Side-chain substitutions in a minibinder against an OmpR/PhoB-type domain

The target, from an OmpR/PhoB-type domain-containing protein of unclassified Chloroflexota: MSGAAPPGPPSVNESDMIRAGDLLIDRERYLVTVHGRPVRLTFMEFNALWYIVEQSGRVVTYDALAQALWGKPVPHARRRLAVIISRIRSKLGEAADIIDTVTRVGYRLAPLLAD

The starting minibinder, 92 residues long: MKKKEKEKERERRRRRRASFYEIQARRLRNLFKRALEELKKNLSPKEYEEFKEIIKKVRKEARKESGGDEEDFMHNFMYNLRFYIALFLRKR

Backbone model:
Amino acid sequence: MSGAAPPGPPSVNESDMIRAGDLLIDRERYLVTVHGRPVRLTFMEFNALWYIVEQSGRVVTYDALAQALWGKPVPHARRRLAVIISRIRSKLGEAADIIDTVTRVGYRLAPLLAD
Amino acid sequence: MKKKEKEKERERRRRRRASFYEIQARRLRNLFKRALEELKKNLSPKEYEEFKEIIKKVRKEARKESGGDEEDFMHNFMYNLRFYIALFLRKR
């Protein structure tokens, strides 16, 4: 079970597409699907999801994610991130658990994405 | 001569400082510009009137999504409108 191989999608470089379990992200077209069903995210939600998935399971700290999303310090960043993540999870439905919360640290792609 | 060196220097500065935010914002602006250009080429007066209502709807939605932040609004507006432009043109 503990294969030591880092989790993560293998085919990131082709057509800017990332697959994580049932989730498919197309950066070229700004499309997200779950089991082939389109999921409409806002620009910020899409960027947050993409950034987290792109880190391949490494924990994205609150500061790092805020920098990725806004490019500058913003007031109440942690609270704003929590709202964004909550909205992503709601829209992903059955795929909501793909984003793992690391309490007091940040967020990451869930470690168990067995292919 | 000097033009080449200035361009290389500018490129190095960009590479060193380009953030995920800047890259994503730039990609969105480019996609939006291209979508607008395609729309302008293909829009009849009747279709223009229809599209004006779409713009109003998208503007209102982007305001709601952005919580009063002007930068978030501009990005959400471009993002959402680009999507509807693509759908509008595909329908033809």
């Amino acid at each position: 079970m503990s294969g030591a191989a880092p989790p993560g999608p293998p085919s990131v470089n082709e057509s800017d597409m990332i697959r994580a379990g049932d989730l498919l992200i197309d950066r070229e077209r700004y499309l997200v699907t779950v089991h082939g069903r389109p999921v409409r995210l806002t620009f910020m939600e899409f960027n947050a999801l993409w950034y987290i998935v792109e880190q391949s399971g490494r924990v994205v700290t609150y500061d790092a994610l805020a920098q990725a999303l806004w490019g500058k310090p913003v007031p109440h960043a942690r609270r704003r991130l929590a709202v964004i993540i909550s909205r992503i999870r709601s829209k992903l439905g059955e795929a909501a658990d793909i984003i793992d919360t690391v309490t007091r640290v940040g967020y990451r792609l869930a470690p168990l994405l067995a292919d | 001569m000097k033009k080449k060196e200035k361009e290389k220097e500018r490129e190095r500065r960009r590479r060193r400082r380009a953030s995920f935010y800047e890259i994503q914002a730039r990609r969105l602006r480019n996609l939006f510009k291209r979508a607008l250009e395609e729309l302008k080429k293909n829009l009849s007066p009747k279709e223009y009137e229809e599209f004006k209502e779409i713009i109003k709807k998208v503007r209102k939605e982007a305001r709601k999504e952005s919580g009063g932040d002007e930068e978030d609004f501009m990005h959400n507006f471009m993002y959402n409108l680009r999507f509807y432009i693509a759908l509008f043109l595909r329908k033809r």

The target site has an aromatic surface formed by Tyr30, Phe43, Trp50 and Tyr51, accompanied by charged residues including Asp16, Arg27, Glu28, Arg40, Lys72 and Arg80. The binder meets it mainly with helices 2 and 4. None of these binders has been made or tested; all structures and binding effects are predictions. Each trial alters the current lead, the best binder so far, and its substitutions carry forward only if the variant takes the lead.

In the first trial, changing phenylalanine 20 to isoleucine is predicted to make the binder hold the target more loosely. From helix 2, Phe20 lies against target Asn47, Trp50, Tyr51 and Ala68, whereas isoleucine reaches only Tyr51. The smaller, branched side chain apparently cannot cover this patch, and Phe20 stays.

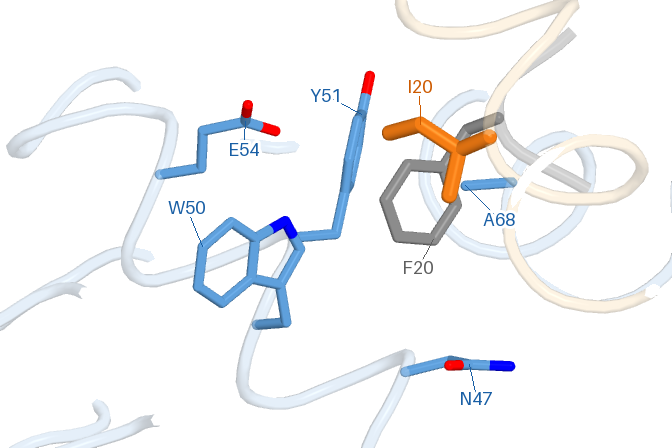
Phenylalanine 20 (gray) to isoleucine (orange), with target Asn47, Trp50, Tyr51 and Ala68 in blue. The close-ups each come from a single predicted structure, whose polar contacts are dashed; the text follows the consensus of the predictions, so the two can differ.

With tyrosine 79 to phenylalanine, predicted affinity rises. This helix 4 ring keeps its contacts with target Tyr30, Thr42 and Phe43 but gives up a hydrogen bond to the backbone of target Leu41. That bond may not repay the cost of stripping water from the hydroxyl. Phe79 enters the current lead.

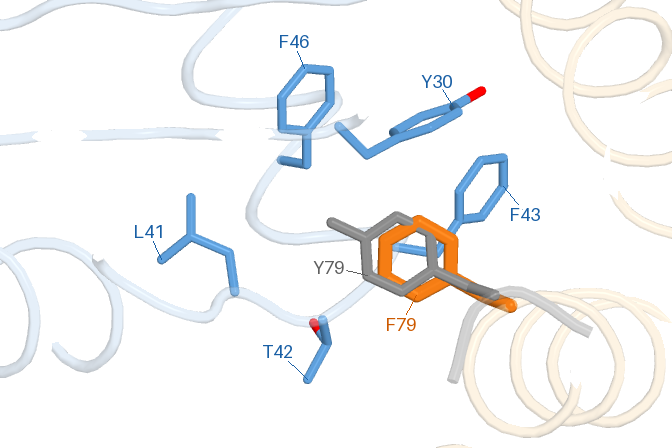
Tyrosine 79 to phenylalanine, beside target Tyr30, Leu41, Thr42 and Phe43.

As for glutamine 24 to threonine with leucine 28 to tyrosine, modelled binding suffers greatly. In helix 2, Gln24 hydrogen-bonds to target Asn47 and Leu28 rests on target Phe43. The variant cannot be placed reliably, so shorter reach at 24 and crowding at 28 are only possible explanations.

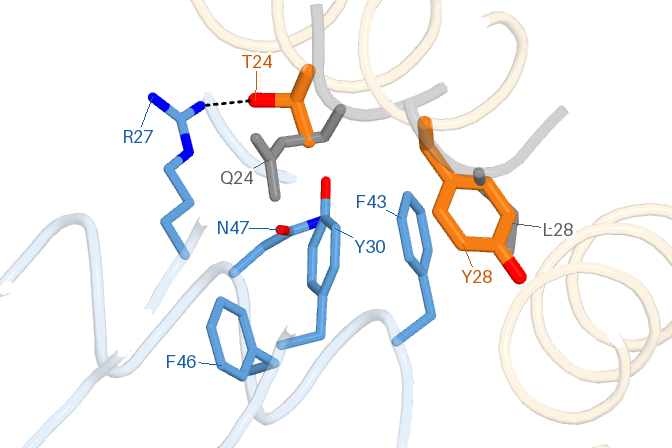
Glutamine 24 to threonine and leucine 28 to tyrosine, near target Phe43 and Asn47.

Given arginine 27 to valine and glutamate 65 to arginine, the binder is expected to bind far more loosely. Binder Arg27 forms a salt bridge with target Asp16, while Glu65, in helix 3, touches target Thr42. No dependable arrangement emerges for the variant. Valine cannot make that bridge, but the charge reversal at 65 could also be responsible.

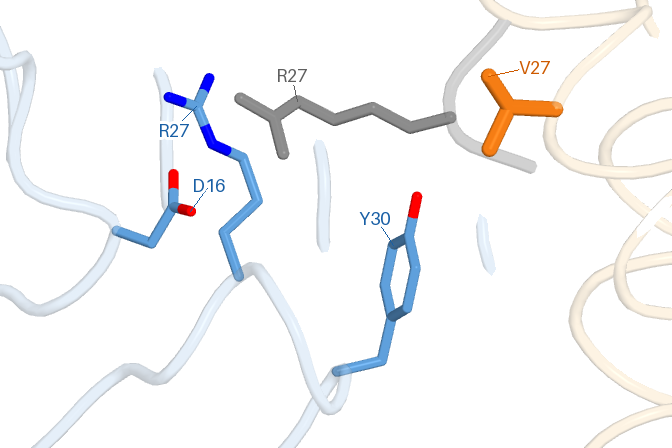
Arginine 27 to valine, laid onto the earlier pose, with target Asp16, Arg27 and Tyr30.

With glutamine 24 to glutamate and leucine 31 to lysine, computed affinity rises. Binder Glu24 stays against target Asn47 and gains a salt bridge to target Arg27. Lys31, also in helix 2, keeps leucine's contact with target Tyr30 and adds a salt bridge to target Glu28 and a hydrogen bond to its backbone. The binder shifts, moving its Tyr21 from target Trp70 and Gly71 toward Phe43 and Met44. Complementary charges plausibly explain the gain, and both substitutions carry forward.

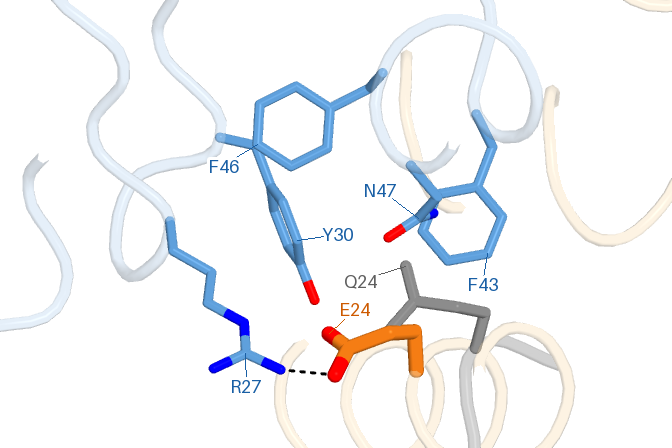
Glutamine 24 to glutamate, with target Arg27, Phe43 and Asn47.

For phenylalanine 79 to tyrosine with asparagine 80 to phenylalanine, predicted binding is essentially unaffected. Binder Tyr79 keeps the same neighbours, and Phe80 lies against target Arg40 and Thr42, where asparagine only grazes Arg40. The added packing brings no net benefit, so the current lead stands.

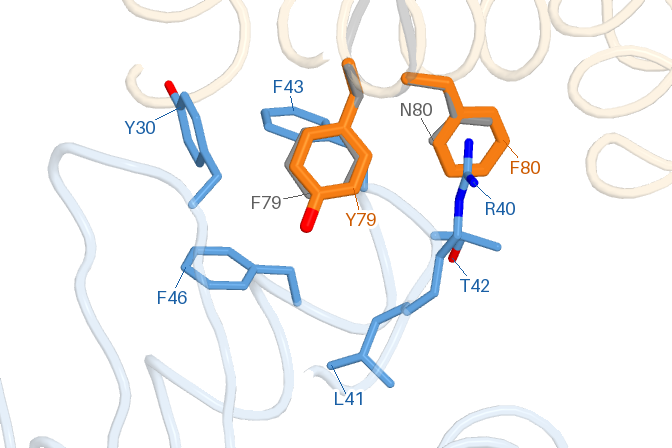
Phenylalanine 79 to tyrosine and asparagine 80 to phenylalanine, with target Tyr30, Arg40, Thr42 and Phe43.

Carrying tyrosine 21 to arginine and asparagine 80 to phenylalanine, the binder is predicted to bind much more loosely. Its Tyr21 contacts target Phe43, Met44 and Leu69, but the variant's placement is uncertain. Since Phe80 is tolerated alongside Tyr79, suspicion falls on bringing a positive charge to this hydrophobic patch.

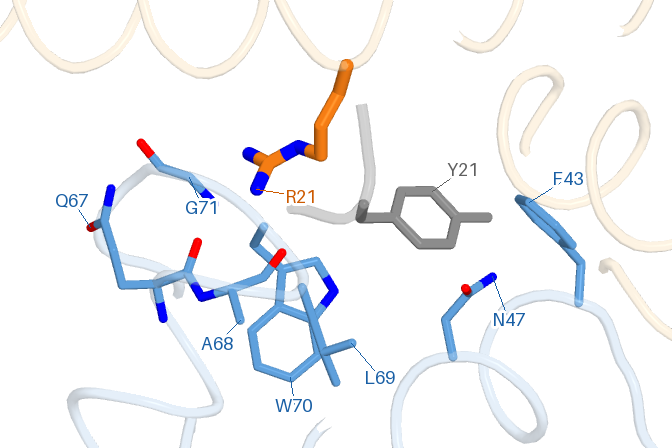
Tyrosine 21 to arginine, laid onto the earlier pose, with target Phe43, Leu69 and Trp70.

With lysine 31 to leucine and phenylalanine 79 to tyrosine, expected affinity falls. Binder Leu31 still touches target Tyr30 but loses the bonds to Glu28, binder Tyr79 lacks phenylalanine's contact with target Phe46, and the binder shifts. Either reversal could contribute.

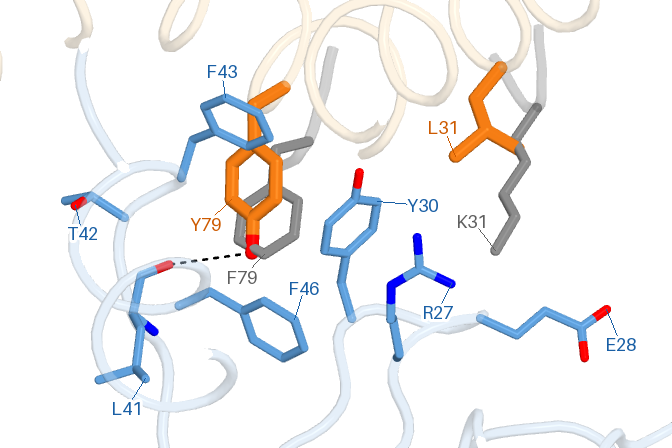
Lysine 31 to leucine and phenylalanine 79 to tyrosine, with target Glu28, Tyr30 and Phe46.

As for phenylalanine 79 to tyrosine alone, modelled binding suffers. The ring again loses target Phe46, and binder Tyr21 leaves target Phe43 and Met44 for Trp70 and Gly71. This isolates the hydroxyl as a liability in the current lead.

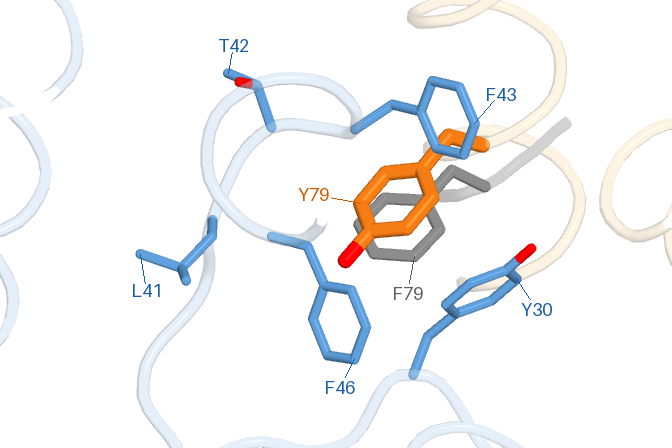
Phenylalanine 79 to tyrosine, with target Tyr30, Thr42, Phe43 and Phe46.

Changing glutamate 24 to asparagine and leucine 28 to serine is predicted to loosen binding greatly. Binder Asn24 keeps target Asn47 but loses the salt bridge to target Arg27, and binder Ser28 keeps target Phe43 but loses Tyr30. The binder also shifts. Lost charge and lost hydrophobic surface are both likely costs.

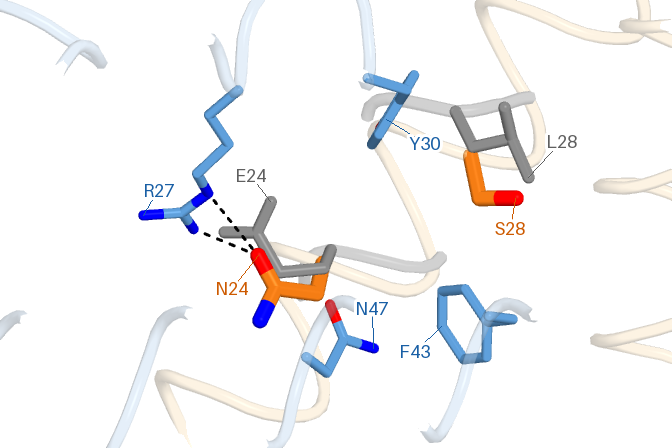
Glutamate 24 to asparagine and leucine 28 to serine, with target Arg27, Tyr30, Phe43 and Asn47.

With histidine 75 to asparagine, computed affinity stays about where it was. Either side chain rests on target Phe43 from helix 4, suggesting that this contact needs no ring. The current lead keeps His75.

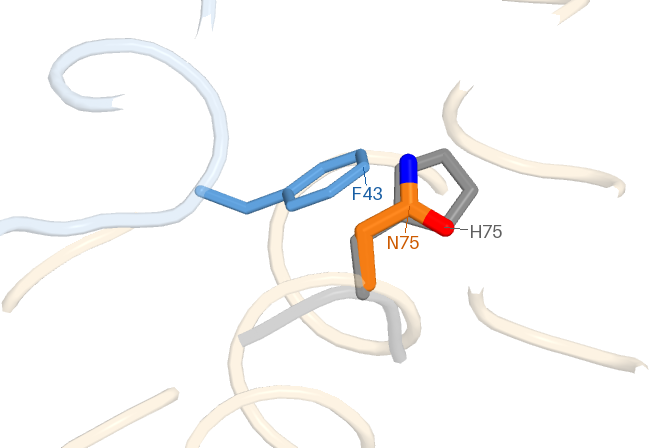
Histidine 75 to asparagine, beside target Phe43.

For arginine 15 to proline with tyrosine 21 to glycine, predicted binding is little affected. Position 15, in helix 1, makes no lasting target contact either way. Binder Gly21 loses the ring's packing but keeps a backbone hydrogen bond to target Ala68, while other helix 2 residues gain contacts that may compensate. The ring seems dispensable here, though neither substitution is kept.

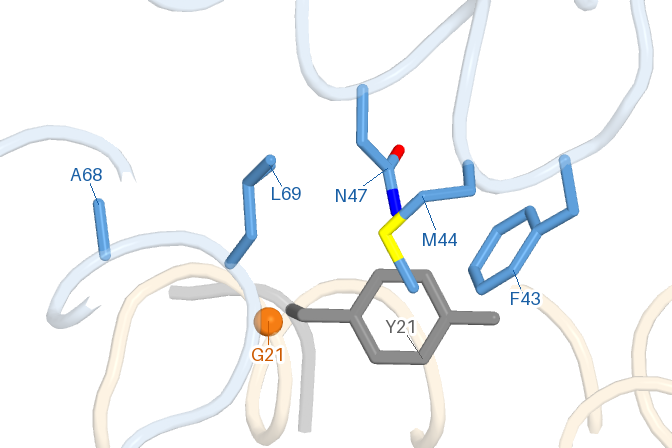
Tyrosine 21 to glycine, with target Phe43, Met44, Ala68 and Leu69.

Given serine 19 to alanine and phenylalanine 20 to glycine, the binder is expected to bind far more loosely. Its loop residue Ser19 only brushes the target, whereas Phe20 covers the patch around target Trp50 and Tyr51. The variant has no reliable placement. Losing the ring is the likelier cause, consistent with the isoleucine result, and glycine may also destabilize the helix.

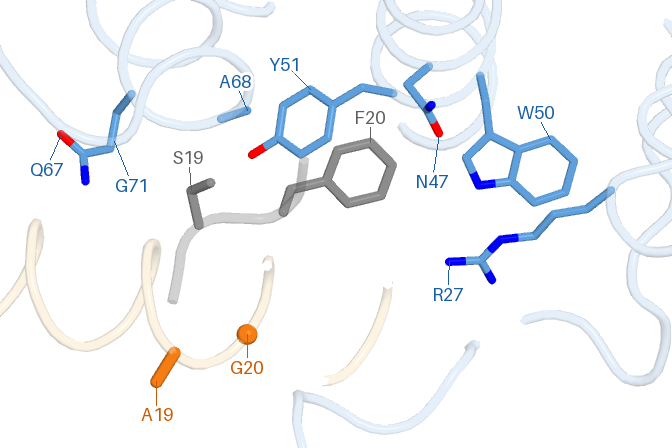
Serine 19 to alanine and phenylalanine 20 to glycine, laid onto the earlier pose, with target Trp50, Tyr51 and Ala68.

With glutamate 24 to serine and histidine 75 to glutamine, predicted affinity falls. Binder Gln75 still meets target Phe43, but Ser24 scarcely reaches target Arg27 or Asn47, and the binder shifts. Because position 75 tolerates asparagine, the missing glutamate is the more probable cause.

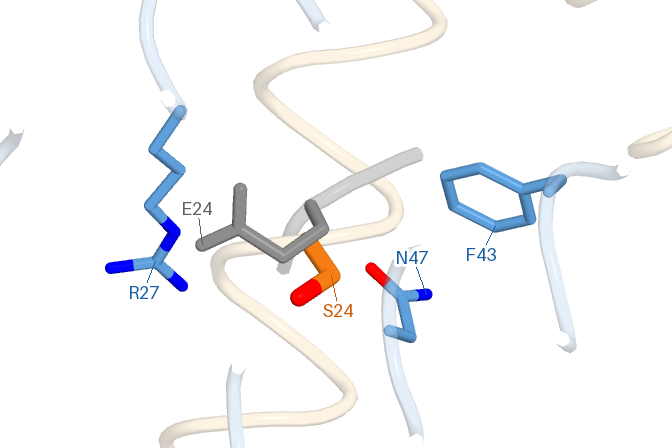
Glutamate 24 to serine, with target Arg27, Phe43 and Asn47.

As for leucine 28 to methionine with tyrosine 84 to arginine, modelled binding suffers. Binder Met28 retains target Phe43 but loses Tyr30 as the binder shifts. Position 84, in helix 4, has no persistent contact before or after. Leucine may simply fit better, although an effect of the new charge cannot be excluded.

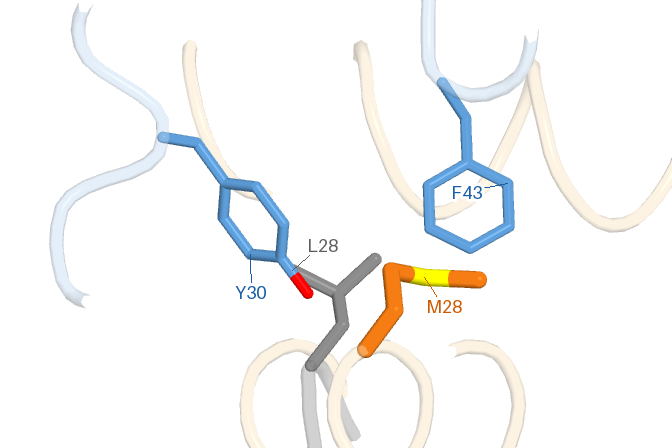
Leucine 28 to methionine, with target Tyr30 and Phe43.

Changing lysine 31 to glutamate and glutamate 65 to proline is predicted to loosen binding greatly, leaving no trustworthy model of the complex. An acid at binder position 31 would be expected to repel target Glu28, the lysine's partner. Proline may also distort helix 3 where it meets target Thr42.

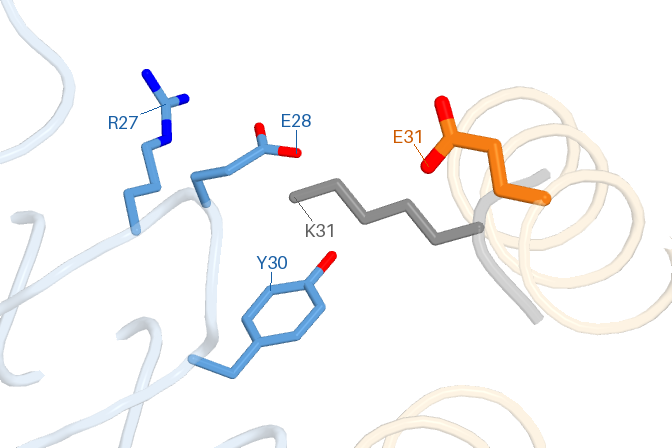
Lysine 31 to glutamate, laid onto the earlier pose, with target Arg27, Glu28 and Tyr30.

With asparagine 76 to glutamate and arginine 90 to alanine, computed affinity rises. In helix 4, Asn76 hydrogen-bonds to the backbone of target Phe43. Glutamate bonds to the backbones of both target Phe43 and Met44 and lies against Thr42 and Phe43. A carboxylate suits the start of a target helix, where backbone NH groups lack partners. Binder Ala90 meanwhile removes a positive charge near target Arg29. Either may help, and both enter the current lead.

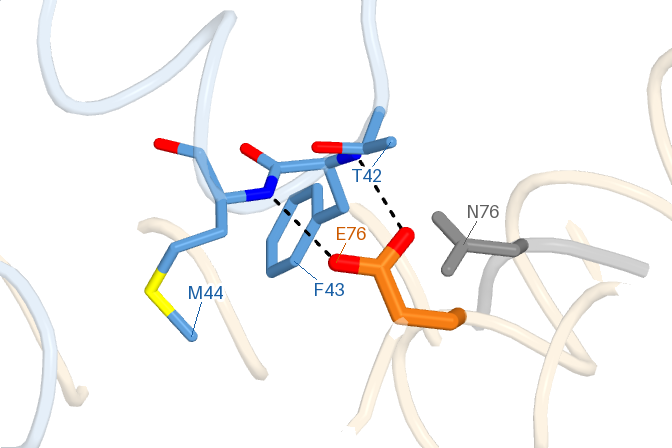
Asparagine 76 to glutamate, with target Thr42, Phe43 and Met44.

For phenylalanine 79 to tyrosine with alanine 86 to glutamine, predicted binding is about the same. Binder Tyr79 regains the hydrogen bond to the backbone of target Leu41, while binder Glu71 loses its salt bridge to target Lys72. Position 86, in helix 4, has no stable contact either way. The hydroxyl's cost may depend on the surrounding sequence, and the current lead stands.

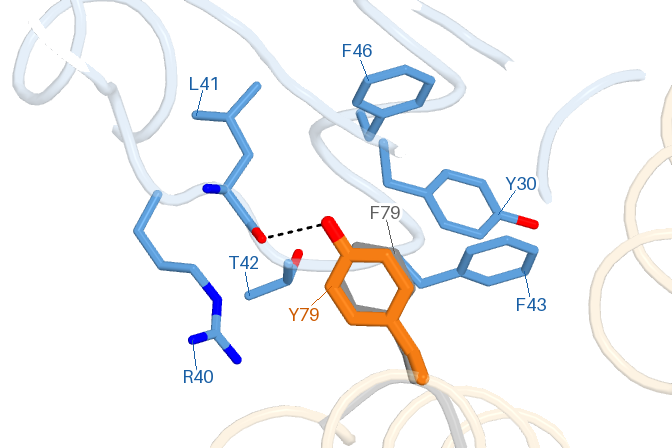
Phenylalanine 79 to tyrosine, with target Tyr30, Leu41, Thr42 and Phe43.

The best design overall: MKKKEKEKERERRRRRRASFYEIEARRLRNKFKRALEELKKNLSPKEYEEFKEIIKKVRKEARKESGGDEEDFMHEFMFNLRFYIALFLAKR

It carries Glu24, Lys31, Glu76, Phe79 and Ala90, and is predicted to bind far better than the starting design, with a confidently modelled interface.

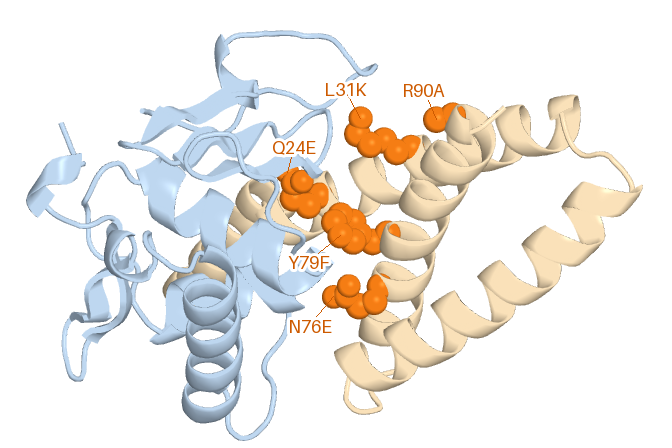
The final complex, with the target pale blue, the binder pale orange and the side chains that differ from the start as orange spheres.

The predictions favor a binder with hydrophobic anchors: phenylalanine at 20 against target Trp50 and Tyr51, leucine at 28 against target Phe43, and phenylalanine at 79 against target Tyr30 and Phe43. Around these they favor matched charges, with binder Glu24, Arg27 and Lys31 facing target Arg27, Asp16 and Glu28 respectively. They also favor glutamate at 76 against the target backbone and a neutral residue at 90, though the evidence for all these charges, and for Leu28, comes from paired substitutions. Binder Glu71 and Asp72 pair with target Lys72 and Arg80 but are never varied.

Binder position 75 accepts asparagine, and position 21 can lose its ring, although arginine there is suspect. The predictions disfavor shrinking residue 20, removing or reversing the matched charges and, less certainly, placing proline in helix 3. Tyrosine at 79 at best ties with phenylalanine, and only alongside another substitution.